# Nanobody design against an Actinomycetota thioesterase

The target is a thioesterase from Actinomycetota: MTEPQPTVADATTLESALTQLSLAEVSPILNQGFCESIQLDYLELTGDRVVARWDVGAHLYQPAGIVNGGVYCTVIETVISTGGTVWIGDRGHVVGVNNNTDFLRAVRTGTLTVTATPVHRGRTQQLWQAEIRDEQDRLVSRGQVRLANIEHTEQLAKG

The starting binder is a nanobody, numbered sequentially along its chain: QVQLVESGGGLVQAGGSLRLSCAASGSISDFFAVGWYRQAPGKQRELVAVIILDKVPKYADSVEGRSTISSDNAKNTVYLQLSSLKPEDTAVYYCNAQTAGYFFFRLGDEYWGQGTQVTVSS

Structure prediction before any mutation:
Amino acid sequence: MTEPQPTVADATTLESALTQLSLAEVSPILNQGFCESIQLDYLELTGDRVVARWDVGAHLYQPAGIVNGGVYCTVIETVISTGGTVWIGDRGHVVGVNNNTDFLRAVRTGTLTVTATPVHRGRTQQLWQAEIRDEQDRLVSRGQVRLANIEHTEQLAKG
Amino acid sequence: QVQLVESGGGLVQAGGSLRLSCAASGSISDFFAVGWYRQAPGKQRELVAVIILDKVPKYADSVEGRSTISSDNAKNTVYLQLSSLKPEDTAVYYCNAQTAGYFFFRLGDEYWGQGTQVTVSS
Repeated sequence: MTEPQPTVADATTLESALTQLSLAEVSPILNQGFCESIQLDYLELTGDRVVARWDVGAHLYQPAGIVNGGVYCTVIETVISTGGTVWIGDRGHVVGVNNNTDFLRAVRTGTLTVTATPVHRGRTQQLWQAEIRDEQDRLVSRGQVRLANIEHTEQLAKG
Repeated sequence: QVQLVESGGGLVQAGGSLRLSCAASGSISDFFAVGWYRQAPGKQRELVAVIILDKVPKYADSVEGRSTISSDNAKNTVYLQLSSLKPEDTAVYYCNAQTAGYFFFRLGDEYWGQGTQVTVSS
């Protein structure tokens, strides 16, 4: 039996190195692909709550010069999927199966903040809600995303 | 099936430097993480440095501040620059590549090189 090891700051495996990533280090990883155009800055990331923000620019506009509503759909989908993934852990993965998002206020500039929280989490599904607010805390968009849990129970029962 | 070939090891005096290279037979940009482990005689293999998604480097405390990991995607090669070498850095250094599984919480397949010896003399 090995002796107890003190808590160390260094990583001795890839998995331990991943748990030591700061949110500043995680954000560019999570922005791979479609979210590269948005550049979310994650401020809180847990299985119970996700908070992120991004800066609005003209590259996010629809032709009339306000943020395209699809940006809100994408942001809400991404942060909810990330939160659901953290919650399910190594038990499996999640896929989005429905996104219902309302667009409530036109935005042209500034920083927007998304906050996502769970509504219901069960064996096979998760429902999360999210709100997007501007710098004056005004509601810009809100939505919900249903996730399907795809468990790999034959491979593991951890989590 | 990916092949990883390490080079750049050898004998060096304490305080010296080495650059280790890991050449992949396929594209290194296809991996979630590529990095270096080492195993000294009588010790368990330990992570030295890793670059995640070709963007985020992480280092073990034992080499923090005196090592740099980098990649060259055109050459499908990952480098580990070690400086201020100490006798306790003596080990076989292994390249490791890790594919993605499901996000942070599940990793995919793992590939190892054959290793390259680094010996630091006083």

All structures here are computer models, and all binding outcomes are predictions drawn from them rather than measurements.

## The CDR2 and CDR3 loops

After A33G in CDR1 and L53F, K55D and K58R in CDR2, how well does the binder bind? Far less well, by prediction, so the starting design remains the running best. Originally, binder A33 touches target L14, L53 rests on target I29 and Q32, and K55 and K58 form salt bridges with target E36 and E25. The variant has no reliable placement. Putting an acid opposite target E36 may hurt, but no substitution is tested alone.

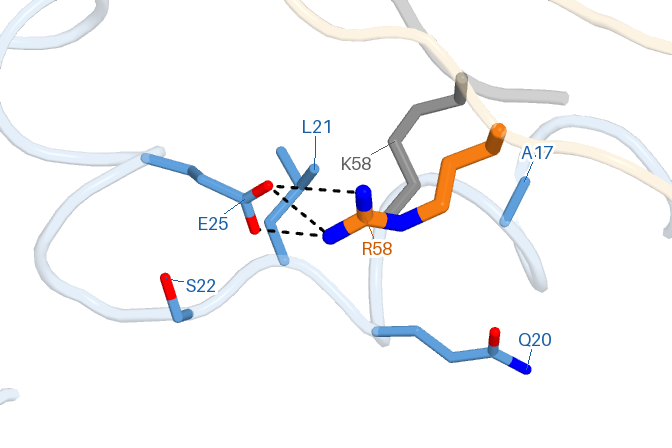
Binder K58R near target A17, L21 and E25, with the old side chain gray, the new one orange and target residues blue. Only one of the repeated predictions is pictured each time, with dashes for its possible hydrogen bonds; some don't hold up in repeat predictions, and the text doesn't count them.

Is the variant with Q98N and F104L in CDR3 going to bind worse? No, it is predicted to bind better and becomes the running best. Binder 98 keeps touching target L14. At 104, phenylalanine lies against target V26, I29 and L30, whereas leucine meets L30, T82 and T85, and binder F105 takes over target I29. The loop may sit better this way, though either substitution could be responsible.

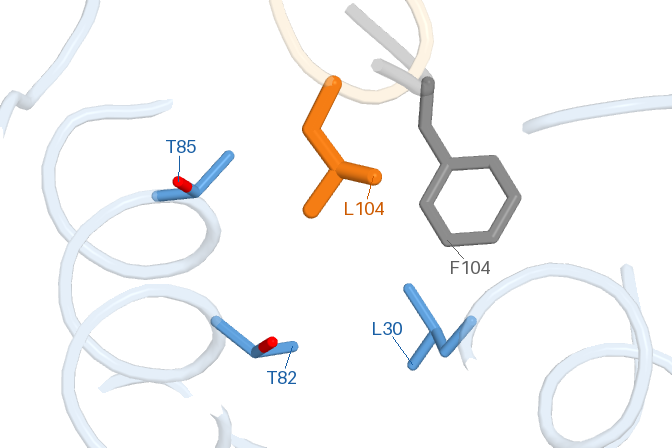
Binder F104L with target L30, T82 and T85, the old binder overlaid on the new pose.

Do L53S in CDR2 and A100K, Y102P and F105L in CDR3 make a better or a worse binder? A better one in the model, and all four carry forward. Binder S53 keeps leucine's contact with target I29 and adds a hydrogen bond to Q32. Binder 105 moves from target I29 and L30 to L30 and T85, while positions 100 and 102 make little contact before or after. Pairing a hydroxyl with a target amide is one plausible source of the shared gain.

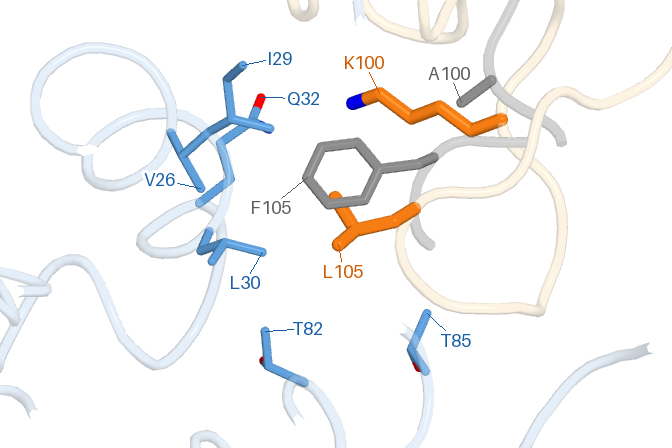
Binder F105L and A100K near target I29, L30, Q32 and T85.

Does F103G in CDR3 bring about stronger binding than the running best? Yes, stronger binding is predicted, and the glycine stays. The phenylalanine lies against target H93, V95 and I150, while glycine only grazes T85 and G92. The pose shifts, bringing binder L105 onto target V26 and I29, and binder L107 onto target L18. Losing the ring apparently lets these leucines settle against the helices, despite the contacts given up.

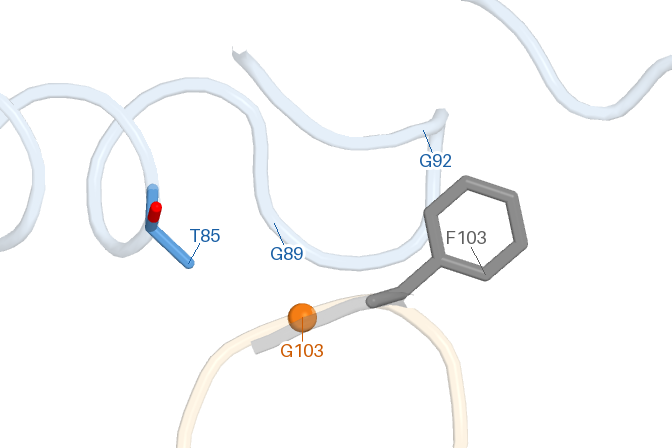
Binder F103G near target T85, G89 and G92, the old binder overlaid on the new pose.

## The interface rim and CDR1

With D54E in CDR2 and R106S in CDR3, how does the binder fare? Its predicted binding is about the same, so the running best stands. Neither position holds a lasting contact before or after, which may explain the tolerance. Nearby, binder L104 gains target L30 while binder L105 loses target V26 and I29.

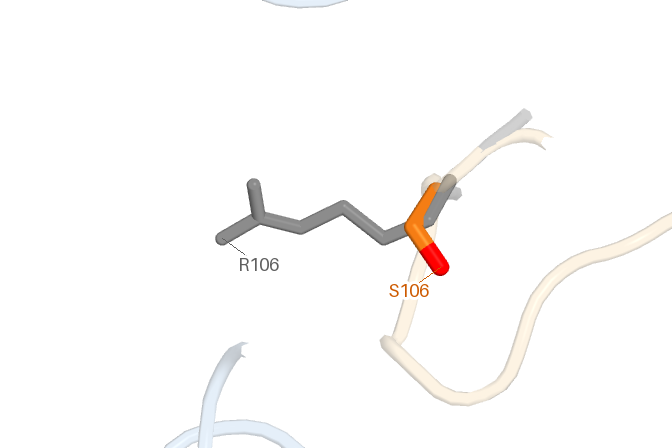
Binder R106S, with no target residue close enough to draw.

Is the V34I variant, altered in CDR1, going to bind worse? No, about equally in the model, and it is not adopted. Neither valine nor isoleucine engages the target, so the extra carbon has nothing there to act on.

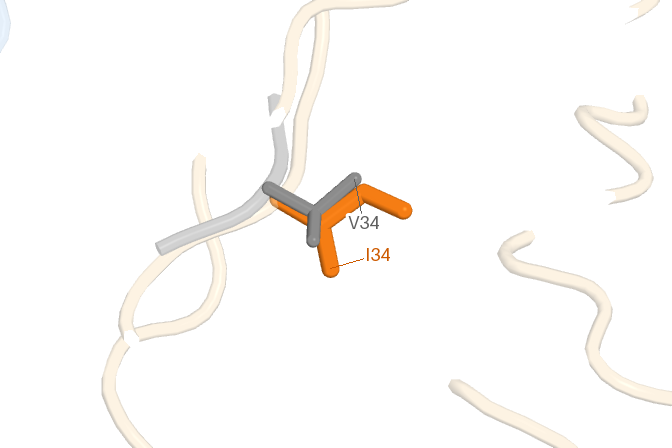
Binder V34I, with no target residue in drawing range.

Do F32V and A33P in CDR1 improve or impair the binder? They greatly impair predicted binding and are dropped. Binder F32 covers target L18, which the shorter valine hardly reaches. Binder 33 keeps its contact with target L14, but binder L107 loses it. Poorer coverage of these target leucines, or proline's constraint on the backbone, could explain the loss.

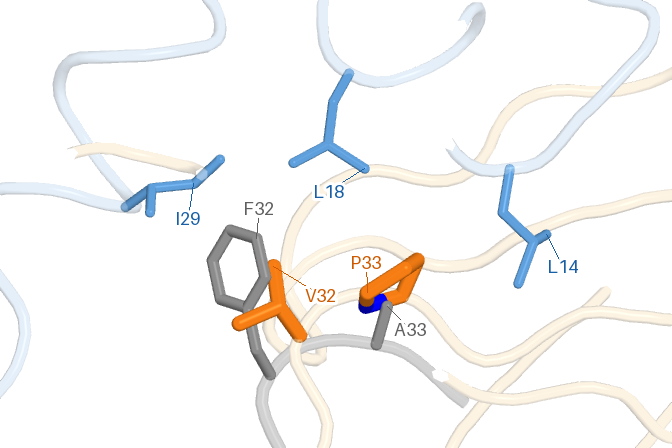
Binder A33P and F32V near target L14, L18 and I29.

## Facing target E25 and I29

Do S53I in CDR2 and L105M in CDR3 strengthen binding? No, predicted binding matches the running best, which is retained. Isoleucine still touches target I29 and Q32 but gives up serine's hydrogen bonds. As the pose shifts, methionine keeps target I29 and trades V26 for L30. Nonpolar packing seems able to compensate for the lost bonds.

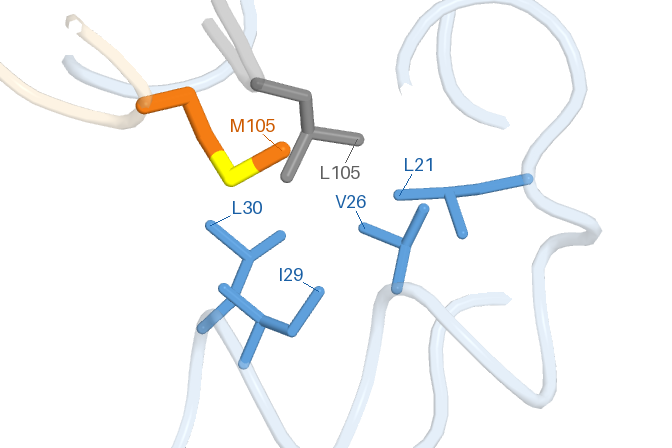
Binder L105M near target V26, I29 and L30.

After K58Q in CDR2 and L105K and L107A in CDR3, how well does the binder bind? Probably far less well; the variant is set aside. The model cannot place it with confidence. The substitutions remove the charge paired with target E25, put a charge where leucine meets target V26 and I29, and shorten the side chain covering target L14, E15 and L18. Any of these could be costly.

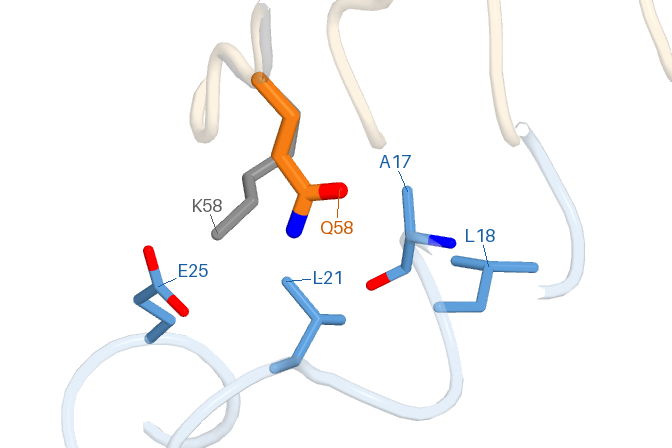
Binder K58Q near target L21 and E25, the variant overlaid on the earlier design's pose.

Is the variant with F32W, V56N, K58W and L107T, spanning all three CDRs, going to bind worse? Yes, far worse by prediction, and it is discarded. No dependable pose emerges. In the running best, binder F32 and L107 cover target L18, V56 lies against target E25 and I29, and K58 pairs with target E25. Larger rings, more polar side chains and a missing salt bridge could each disturb this arrangement.

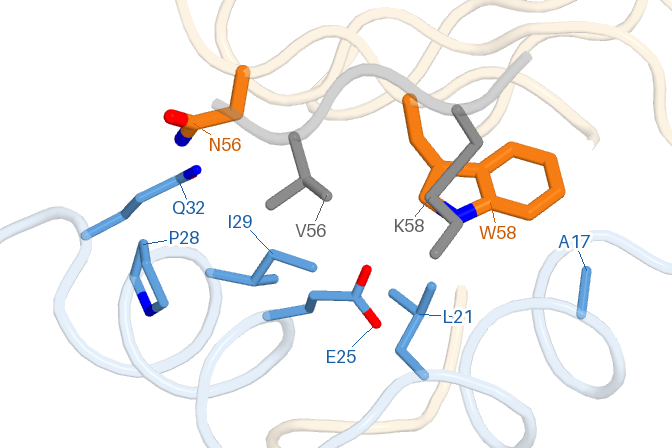
Binder K58W and V56N near target L21, E25 and I29.

## The tip of CDR3

Do P102K and G103F give a better or a worse binder? A worse one in the model, so neither is kept. Lysine loses proline's contact with target H152. Phenylalanine, unlike glycine, reaches target H93, V95 and I150, but the pose shifts and binder L105 leaves target V26 and I29. This largely reverses the F103G rearrangement, again suggesting that the ring diverts the loop, although K102 may contribute.

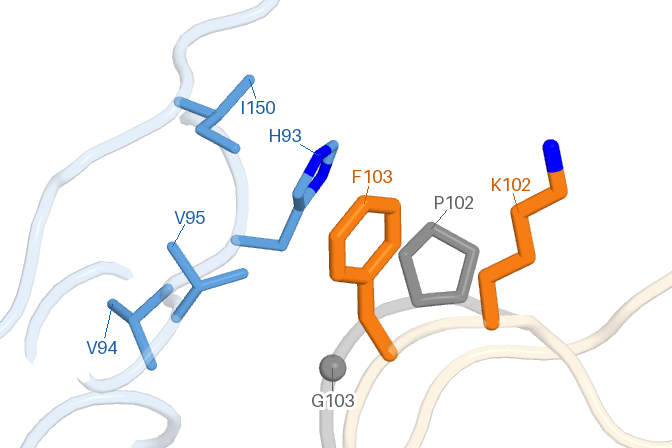
Binder G103F and P102K near target H93, V95 and I150, the old binder overlaid on the new pose.

Do K58M in CDR2 and G103L in CDR3 bring about stronger binding? No, predicted binding weakens sharply, and the running best holds. Methionine keeps target L21 and adds T7 and A17, but cannot form lysine's salt bridge to E25. Binder L103 only brushes the target around G92, as glycine does, and binder L104 trades target T82 for L30. The lost charge pair and the added bulk are both suspects.

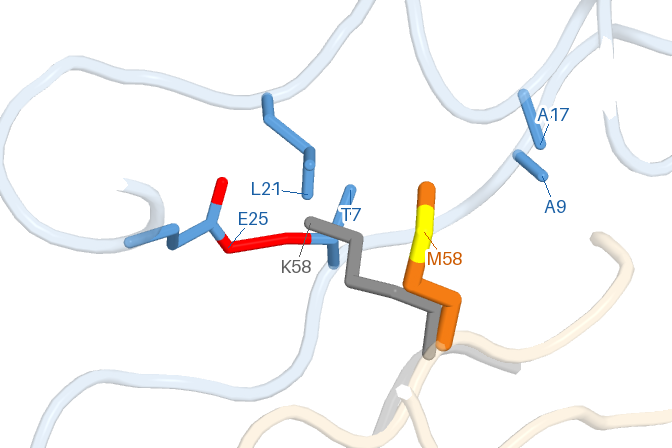
Binder K58M near target T7, A17, L21 and E25.

After L104H alone, how well does the binder bind? Probably less well, so leucine stays. Leucine sits against target T82, while histidine meets L30, S81 and T85. Binder R106 gains hydrogen bonds to the target backbone, but binder L105 loses target V26. A polar ring appears less suited to this partly hydrophobic patch.

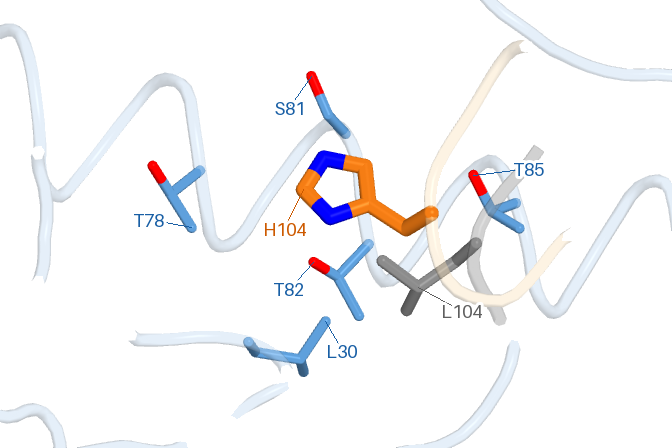
Binder L104H near target L30, S81, T82 and T85, the old binder overlaid on the new pose.

## Target L14 and the surface around T85

Is the variant with V50G, D54E and P57T in CDR2 going to bind worse? No, it is expected to bind better and becomes the running best. Binder 50 nearly lets go of target L14, as A33 does entirely, while binder framework residues Y37 and L47 close around that leucine. Positions 54 and 57 stay clear of the target. Glycine may make room for L14 against the framework, though removing proline could also matter.

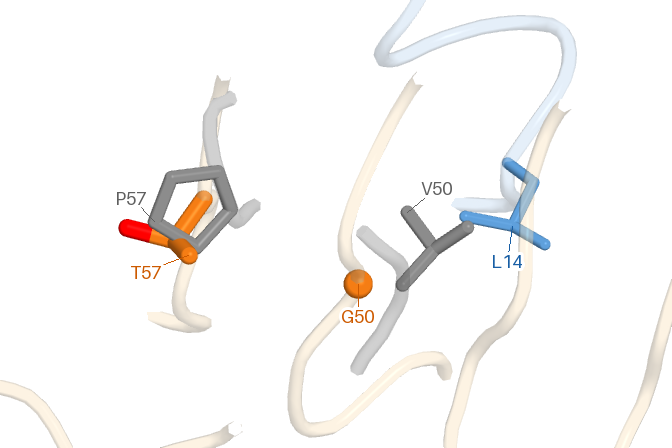
Binder V50G and P57T, shown with target L14.

Do N98H, G103D, L104M and R106Y in CDR3 help or hinder? They hinder predicted binding and are not carried forward. From marginal contacts, binder 98 advances onto target L14, 103 onto T85 and H93, and 106 onto T85 and G89. However, binder 104 abandons target T82, T85 and V86, and binder L105 leaves target V26 and I29. The new contacts apparently fail to repay the displaced hydrophobic packing.

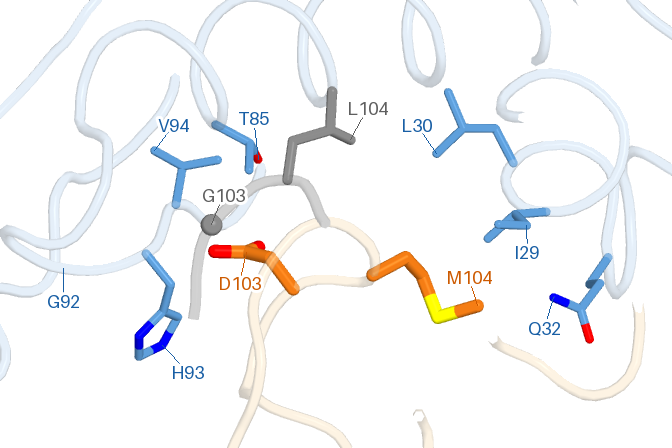
Binder L104M and G103D near target L30, T85 and H93, the old binder overlaid on the new pose.

Does L104F alone strengthen binding? No, modelled binding is comparable, and leucine is retained. Phenylalanine keeps target T82, T85 and V86 and adds L30 and L45, while binder L105 loses target I29. The patch seems to accept either hydrophobic side chain, so leucine cannot simply be credited with the earlier gain from Q98N and F104L.

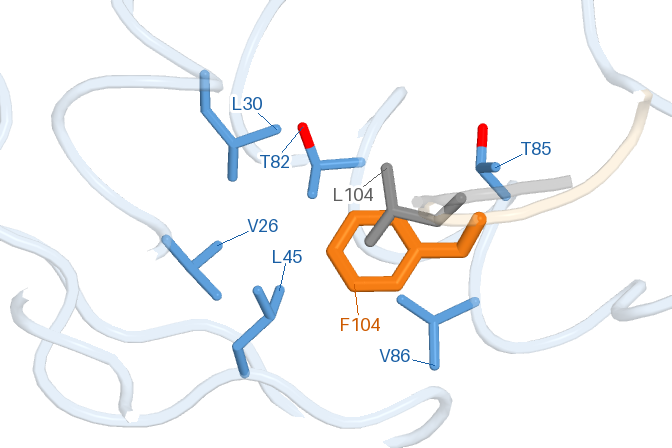
Binder L104F among target L30, L45, T82, T85 and V86.

After V56P in CDR2 and P102H and L105F in CDR3, how well does the binder bind? Far less well, by prediction, leaving the running best unchanged. Binder 56 loses target E25 and I29, and 102 trades target H152 for H93. Binder 105 keeps target V26 and gains L18 and L30, but also loses I29. Uncovering target I29 may be the cost, though the substitutions cannot be separated.

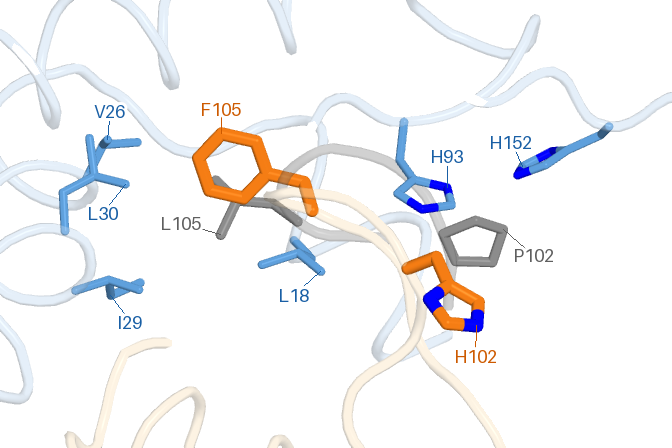
Binder L105F and P102H near target L18, V26, I29 and H93.

## What this target wants

The best design overall, predicted to bind far better than the start through a confidently modelled interface, carries V50G, L53S, D54E, P57T, Q98N, A100K, Y102P, F103G, F104L and F105L: QVQLVESGGGLVQAGGSLRLSCAASGSISDFFAVGWYRQAPGKQRELVAGIISEKVTKYADSVEGRSTISSDNAKNTVYLQLSSLKPEDTAVYYCNANTKGPGLLRLGDEYWGQGTQVTVSS

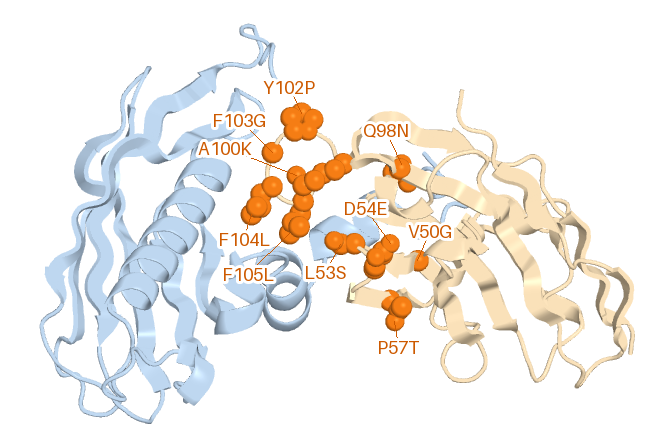
The final complex, with the target pale blue, the binder pale orange and side chains that differ from the start as orange spheres.

The predictions favor hydrophobic coverage of the target's helices. Binder Y37, L47 and L107 surround target L14, while binder F32, I52 and L107 cover target L18. Binder V56 and L105 lie on target I29, with L105 also reaching V26. Against target T82, T85 and V86, binder 104 does comparably with leucine or phenylalanine.

Polar contacts complete the interface. Binder Y37 and L47 hydrogen-bond to the target backbone, S53 bonds to target Q32, though this seems replaceable, and K58 pairs with target E25. Every variant replacing that lysine is predicted to be far worse, although each also carries other substitutions.

The models also favor room to settle, with glycine at binder 103 and, less certainly, at 50. They argue against bulk at 103, histidine at 104 and, from combined substitutions, polar or shortened side chains at 56, 105 and 107. Above all, they discourage adding contacts at the edge at the expense of packing on the helices.